# Shaping a minibinder for a HIRAN domain

A tryptophan, flanked by a tyrosine and a glutamate, is the landmark of this site on a HIRAN domain-containing protein from Bacteroidia.

Target sequence: MKTKKRHYINFDIAGFSYWEGCEVFNELKIGTELTLNREEDNKFDPYAVAIYYGDAKLGFIPRTANHEISKFLELGHAALFEVRINRITPDAHTENQVGVIVYIKPAQ

Starting binder, 73 residues: GEELPKLSDEELERAIEEAFREARRRRASREELKRLFRAFLKFARKQGASPSVFLRLQRLYLEAIEEAKRREQ

The two are predicted to dock like this:
Amino acid sequence: MKTKKRHYINFDIAGFSYWEGCEVFNELKIGTELTLNREEDNKFDPYAVAIYYGDAKLGFIPRTANHEISKFLELGHAALFEVRINRITPDAHTENQVGVIVYIKPAQ
Amino acid sequence: GEELPKLSDEELERAIEEAFREARRRRASREELKRLFRAFLKFARKQGASPSVFLRLQRLYLEAIEEAKRREQ
């Protein structure tokens, strides 16, 4: 029986510079764990998933990658995912400043 | 309209630059700098500013906050 988490997907945080990430920037490191919250009332994307470090909104999962995660979150399965920073490039475009890796955790 | 007129990206960038220059000259606290950053962030989002405005705002804030942090140590 496997008890090891598995890589699921990588992406860059969409819109990082548009939100509150700079306020916590010196706390963000490779390996930092992040949390996900669905924005079901988002009028631009009903599948929108916001990414947080504590109370600081960092941006969104890109629309091209959010659909499945959004469905799992809607059904209360947030604990399925482990979300961590795997790249920080401050001088990059607003869509490419912070990279994220998502793992799927094993069933208990 | 009845609200502040929309600024060009260049006008907004200049306003941000001047505001942070002024705040640094007055040795604004980290809390004052955070409030200034949040105000410009909300304004830029509301008017749909281009990505370059947000990158400029980010860089100016980070420079100012690092300077203020060093003064307080």
């Amino acid at each position: 029986m496997k008890t090891k988490k598995r890589h699921y997907i990588n992406f860059d945080i969409a819109g990082f510079s548009y939100w509150e990430g700079c306020e916590v920037f010196n706390e963000l490191k490779i390996g930092t764990e992040l949390t996900l919250n669905r924005e079901e009332d988002n009028k631009f994307d009903p599948y929108a998933v916001a990414i947080y470090y504590g109370d600081a909104k960092l941006g969104f999962i890109p629309r091209t990658a959010n659909h499945e995660i959004s469905k799992f979150l809607e059904l209360g399965h947030a604990a399925l995912f482990e979300v961590r920073i795997n790249r920080i490039t401050p001088d990059a475009h607003t869509e490419n400043q912070v990279g994220v890796i998502v793992y799927i955790k094993p069933a208990q | 309209g009845e609200e502040l007129p929309k600024l060009s990206d260049e006008e907004l960038e200049r306003a941000i630059e001047e505001a942070f220059r002024e705040a640094r000259r007055r040795r604004a606290s980290r809390e004052e700098l955070k409030r200034l950053f949040r105000a410009f962030l909300k304004f830029a989002r509301k008017q749909g500013a281009s990505p370059s405005v947000f990158l400029r705002l980010q860089r100016l804030y980070l420079e100012a906050i690092e300077e203020a942090k060093r003064r307080e140590q």

All structures and binding outcomes here come from computation, and none has been measured.

The binder starts with two helices against the target. On helix 2, F37 meets target C22 and E23, R38 forms a salt bridge with E23, and L41 and R45 engage Y18 and W19. On helix 3, F54 rests against target S17 and Y18, L55 meets T94, and Q58, Y61 and L62 gather around C22. Each mutant is compared with its parent, the best design so far.

## 1. K34Y and F54Y

Q: What do tyrosines on both interface helices, K34Y and F54Y, do?

A: Predicted binding is weaker, and the parent stays. Binder K34 only grazes target E23, while F54 lies against S17 and Y18. The mutant has no reliable placement on the target. The added hydroxyl at position 54 may fit poorly, but either mutation could be responsible.

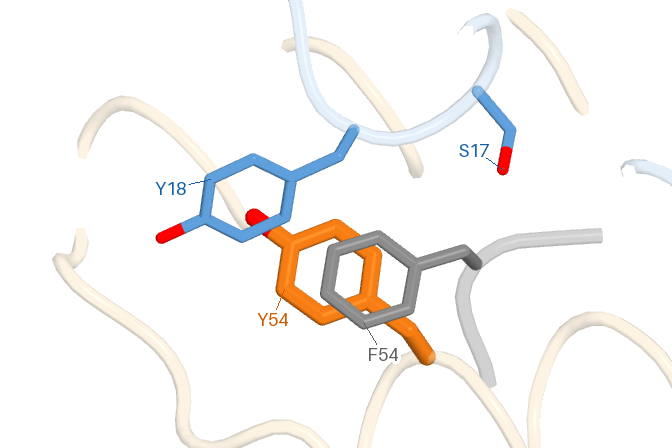
F54Y beside target S17 and Y18, with the old side chain in gray, the new one in orange and target residues in blue. Here and below, any dashes link polar atoms that lie close in one sampled model; the text counts only contacts that most of the models share.

## 2. P51Y

Q: How does P51Y, on helix 3, fare?

A: It is expected to hurt and is dropped. The proline lightly brushes target Y18, H93 and T94, and with tyrosine no dependable complex emerges. A large, rigid ring may be hard to accommodate among these residues.

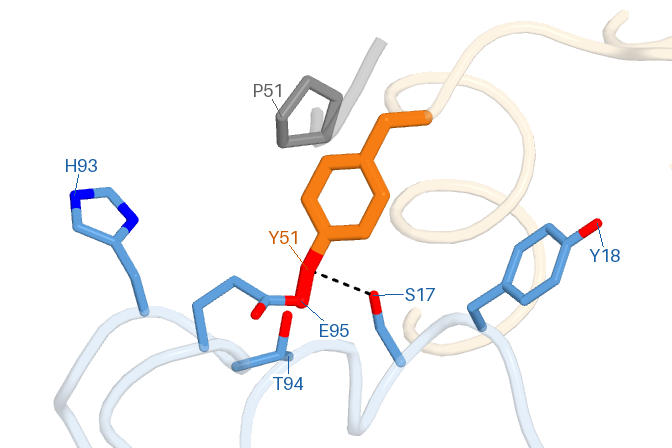
P51Y with target S17, Y18, H93, T94 and E95.

## 3. R38E and R45Y

Q: What happens when helix 2 loses two arginines through R38E and R45Y?

A: Predicted binding is about the same, so the parent is kept. The binder, however, sits differently. Its R38 salt bridge to target E23 gives way to a faint contact between E38 and target H77. Whereas R45 touches target W19 and hydrogen-bonds to the Y18 backbone, Y45 lies against target T3, R6, I104, K105 and P106 and hydrogen-bonds to the I104 backbone. The tie therefore does not show that the original site can do without these arginines.

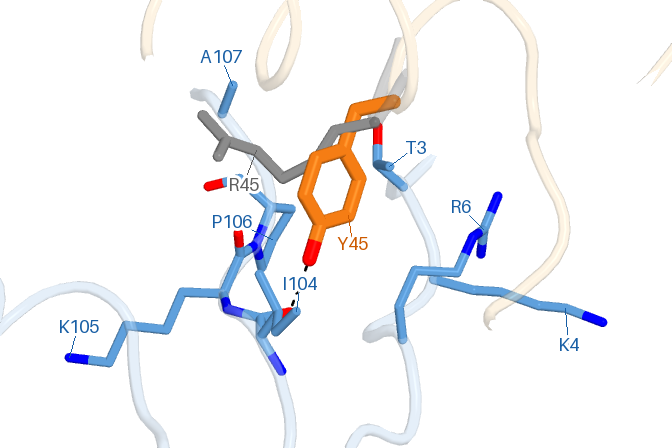
R45Y with target T3, K4, R6 and I104 to A107, the old binder laid onto the new pose.

## 4. F54W and R59M

Q: How does the design respond to F54W and R59M on helix 3?

A: The mutant is predicted to bind worse and is set aside. Binder F54 touches target S17 and Y18, while R59 has no lasting contact. The mutant's position is uncertain. Tryptophan's bulk is a plausible cause, though the pair does not isolate it.

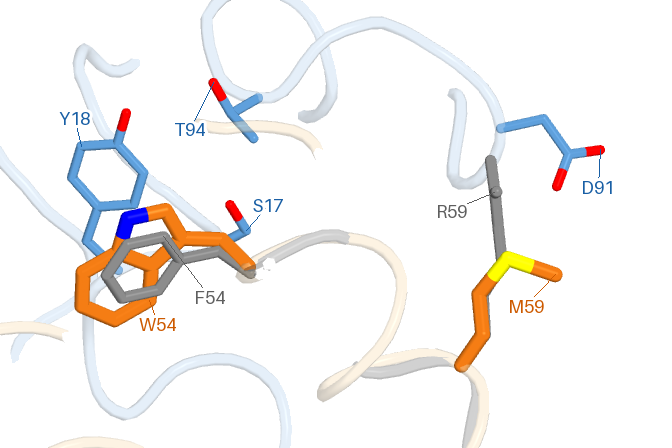
F54W and R59M laid onto the parent's pose, with target S17, Y18, D91 and T94.

## 5. F37M and R45K

Q: What follows from F37M and R45K on helix 2?

A: Predicted binding is reduced, and neither is kept. The mutant cannot be placed with confidence. Methionine stays hydrophobic but lacks the flat ring that meets target C22 and E23. Lysine stays positive but lacks the broad guanidinium group of the arginine that engages target Y18 and W19. Either change of shape might matter.

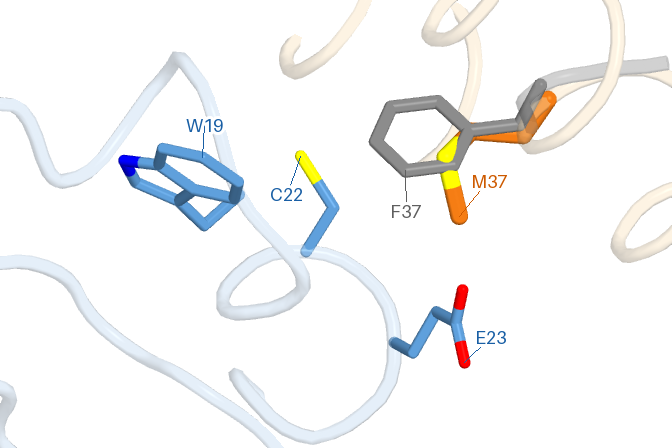
F37M with target W19, C22 and E23.

## 6. A44L

Q: Does A44L, a larger side chain on helix 2, make a difference?

A: Predicted binding is essentially unchanged, and the parent stands. Neither alanine nor leucine makes steady contact with the target, so the extra hydrophobic surface apparently goes unused at the interface.

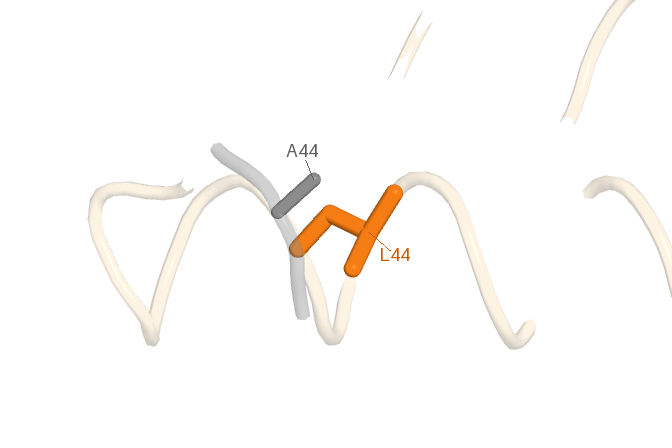
A44L, with no target residue close enough to draw.

## 7. L7M

Q: What about L7M, in a loop near the binder's N-terminus?

A: The mutant is predicted to bind about as well as the parent, which is retained. One hydrophobic side chain replaces another, and neither engages the target consistently.

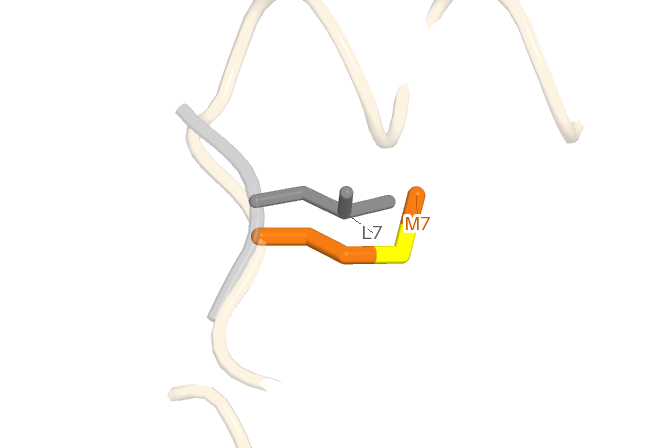
L7M, with no target residue near enough to show.

## 8. F54A and L55V

Q: What does trimming helix 3 side chains with F54A and L55V do?

A: The pair is expected to hurt and is discarded. In the parent, F54 covers target S17 and Y18, and L55 reaches T94. The mutant finds no convincing arrangement. Shorter side chains may leave gaps, and valine is less suited to a helix, but these effects cannot be separated.

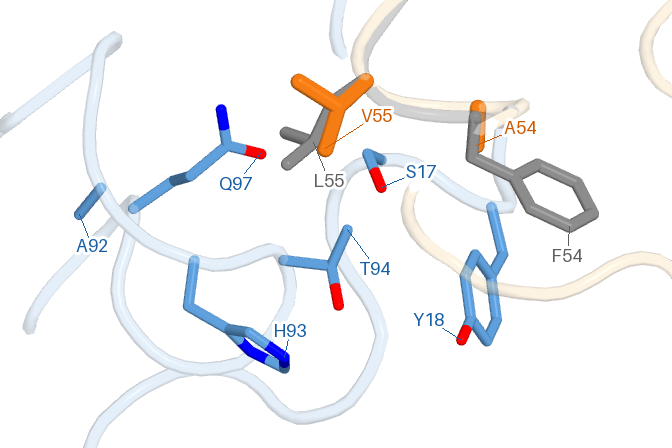
L55V and F54A laid onto the parent's pose, with target S17, Y18, A92, H93, T94 and Q97.

## 9. R59S

Q: How does R59S, which removes a charge from helix 3, turn out?

A: Predicted binding holds roughly level, so the parent continues. Neither arginine nor serine has a persistent target partner, which suggests that the interface asks little of this position.

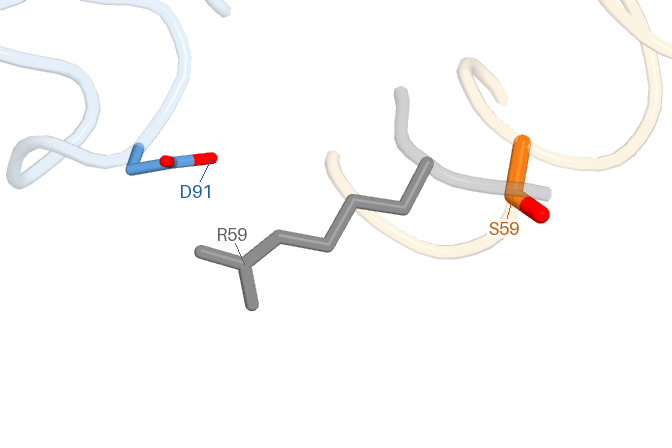
R59S with target D91.

## 10. L55Y and Q58V

Q: What is the effect of L55Y with Q58V on helix 3?

A: Weaker binding is predicted, and both are dropped. Binder L55 touches target T94, while Q58 rests on C22 and hydrogen-bonds to Q97. Valine's side chain cannot make that bond, and tyrosine may crowd the T94 loop. With no trustworthy model of the mutant complex, both explanations remain open.

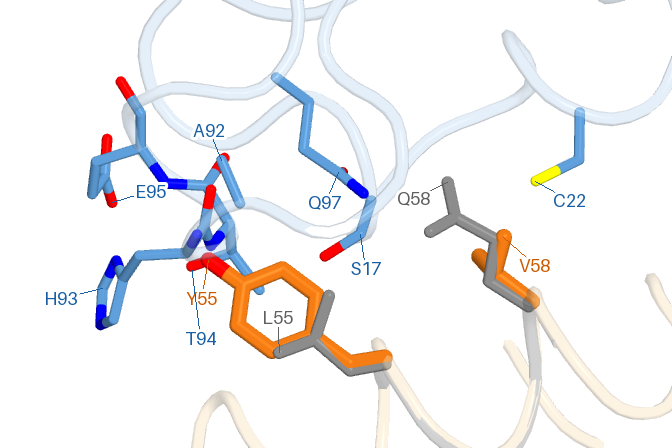
Q58V and L55Y laid onto the parent's pose, with target S17, C22, A92 to E95 and Q97.

## 11. R45P and K69R

Q: How do R45P on helix 2 and K69R on helix 3 fare together?

A: Predicted binding is reduced, leaving the parent in place. Binder R45 hydrogen-bonds to the target's Y18 backbone and leans on W19, whereas K69 merely skims N26. The mutant has no well-defined docking position. Proline is the likelier cause, since it removes the bonding side chain and tends to disrupt helices, but it is not tested alone.

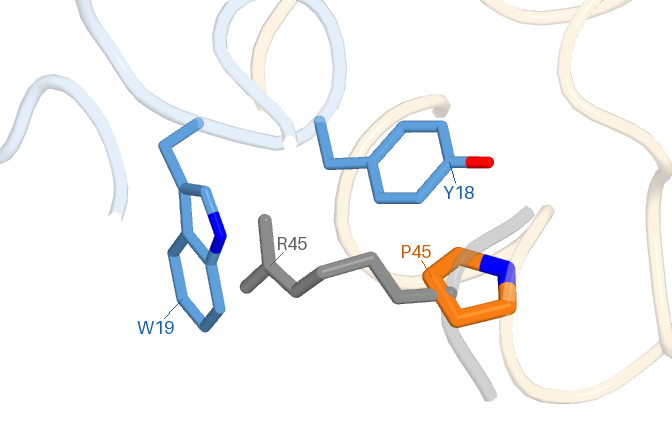
R45P laid onto the parent's pose, with target Y18 and W19.

## 12. F54L

Q: What does F54L on helix 3 do by itself?

A: It is expected to hurt, so phenylalanine stays. Once leucine replaces the ring that meets target S17 and Y18, the binder cannot be reliably positioned. Hydrophobicity alone seems insufficient. The paired mutants carrying tyrosine, tryptophan or alanine here are also consistent with a preference for phenylalanine's particular size and shape.

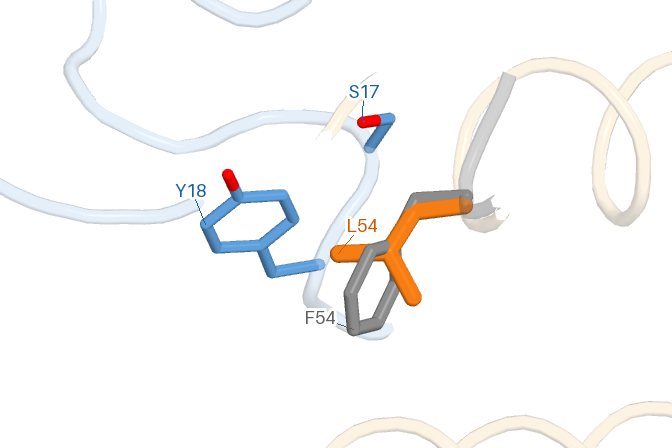
F54L laid onto the parent's pose, with target S17 and Y18.

## 13. I16A and K34R

Q: What comes of I16A on helix 1 with K34R on helix 2?

A: Predicted binding is far stronger, and this mutant becomes the parent. Where K34 hardly reaches target E23, R34 lies against it and forms salt bridges with E23 and D55. Binder R38 also gains contact with target E20 and salt bridges to E20 and D55. Some contacts disappear: binder L41 with target Y18, F54 with S17, and the Q58 hydrogen bond to Q97.

Arginine's guanidinium can span neighboring carboxylates, which plausibly suits this acidic patch. Position 16 has no steady target contact before or after, but an indirect contribution from I16A cannot be excluded.

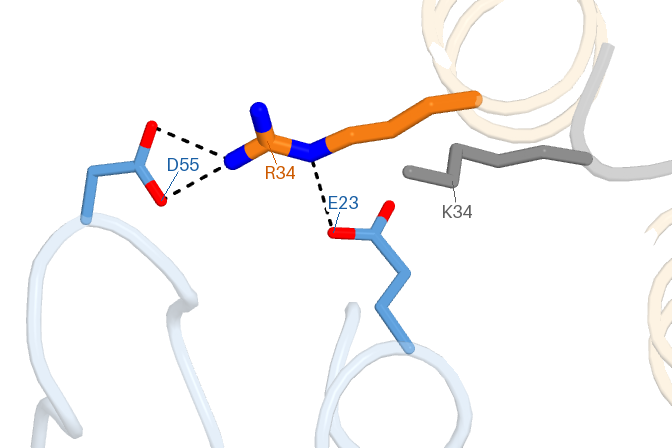
K34R with target E23 and D55.

## 14. P51E

Q: How does the design take P51E on helix 3?

A: It is expected to help and is carried forward. In this parent, proline only brushes target Y18. Glutamate fits against S17, Y18 and T94 and hydrogen-bonds to S17 and T94. A flexible hydrogen-bond acceptor seems to suit this polar spot better than a bulky ring, although the tyrosine result comes from a different parent.

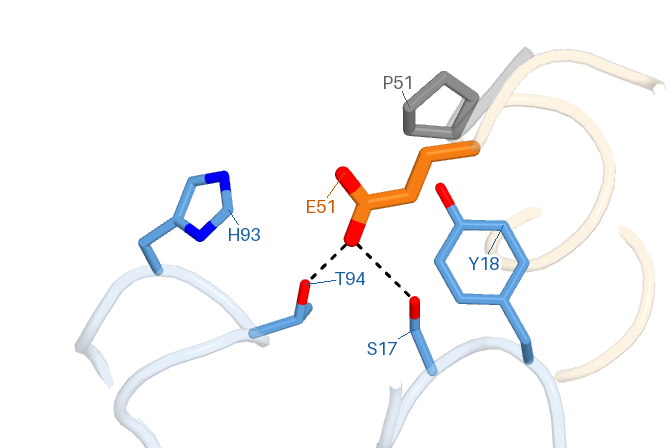
P51E with target S17, Y18, H93 and T94.

## 15. E17R and R56Y

Q: What happens with E17R on helix 1 and R56Y on helix 3?

A: Predicted binding is improved, and both join the parent. Neither position holds a steady target contact before or after, so the contacts do not explain the gain, and neither mutation can be credited alone.

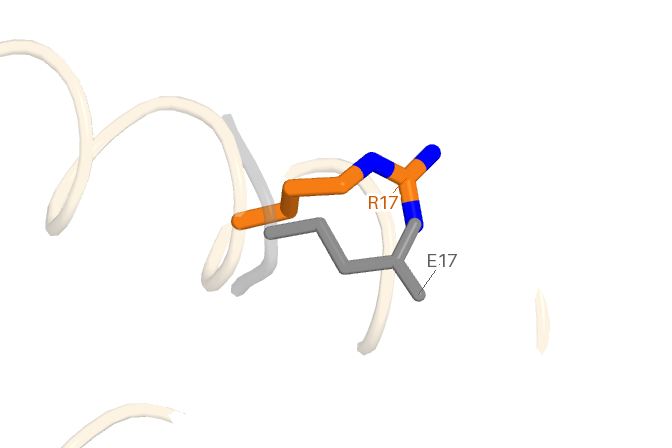
E17R, with no target residue close enough to draw.

## 16. F54R

Q: What does F54R, which adds a positive charge to helix 3, do?

A: The mutant is predicted to bind far worse and is rejected. The parent's F54 rests against target Y18, but with arginine no credible complex is found. A flexible, charged side chain is probably a poor substitute for a nonpolar ring in this aromatic contact.

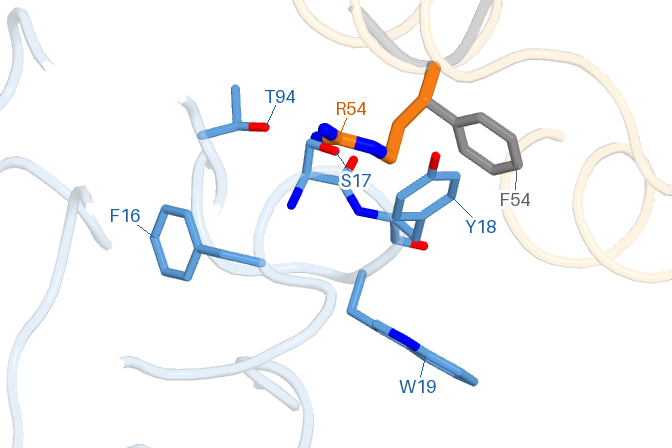
F54R laid onto the parent's pose, with target F16, S17, Y18, W19 and T94.

## The final design

The best design is mutant 15, which carries I16A, E17R, K34R, P51E and R56Y. It is predicted to bind far better than the starting binder, and its interface is modelled with confidence.

Final sequence: GEELPKLSDEELERAAREAFREARRRRASREELRRLFRAFLKFARKQGASESVFLYLQRLYLEAIEEAKRREQ

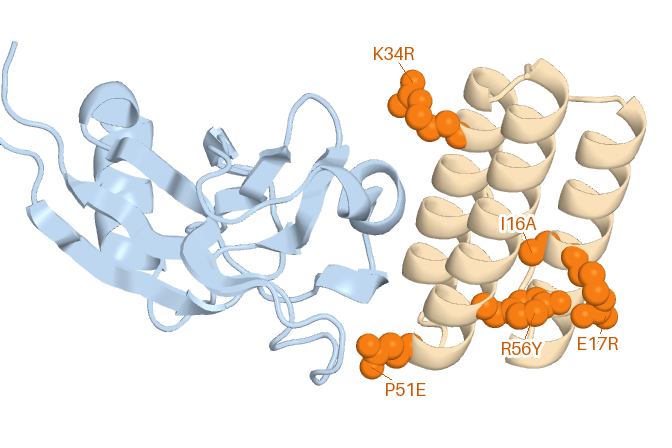
The final complex, with the target in pale blue, the binder in pale orange and side chains that differ from the start as orange spheres.

## What this target wants

The predictions favor arginines facing the target's acidic patch. In the final model, binder R34 touches target E23 and forms a salt bridge with D55. Binder R38 pairs with E20, E23 and D55 and hydrogen-bonds to the D55 backbone.

Around target Y18, they favor phenylalanine at binder position 54 and glutamate at 51, which hydrogen-bonds to target S17 and T94. Single mutations support both choices.

The remaining contacts are modelled but not tested individually. The binder's aromatic F37 and Y61 cover target C22 and E23, and its hydrophobic L41 meets W19 and E20. Its long hydrogen-bond donors, R45 and Q58, reach the target backbone at Y18 and S17 respectively.

The predictions argue against replacing binder F54 or placing tyrosine at 51, and paired mutants suggest caution at 37, 45, 55 and 58, particularly with a helix-breaking proline. They favor keeping the aromatic core and adding charged side chains that find salt-bridge or hydrogen-bond partners around it.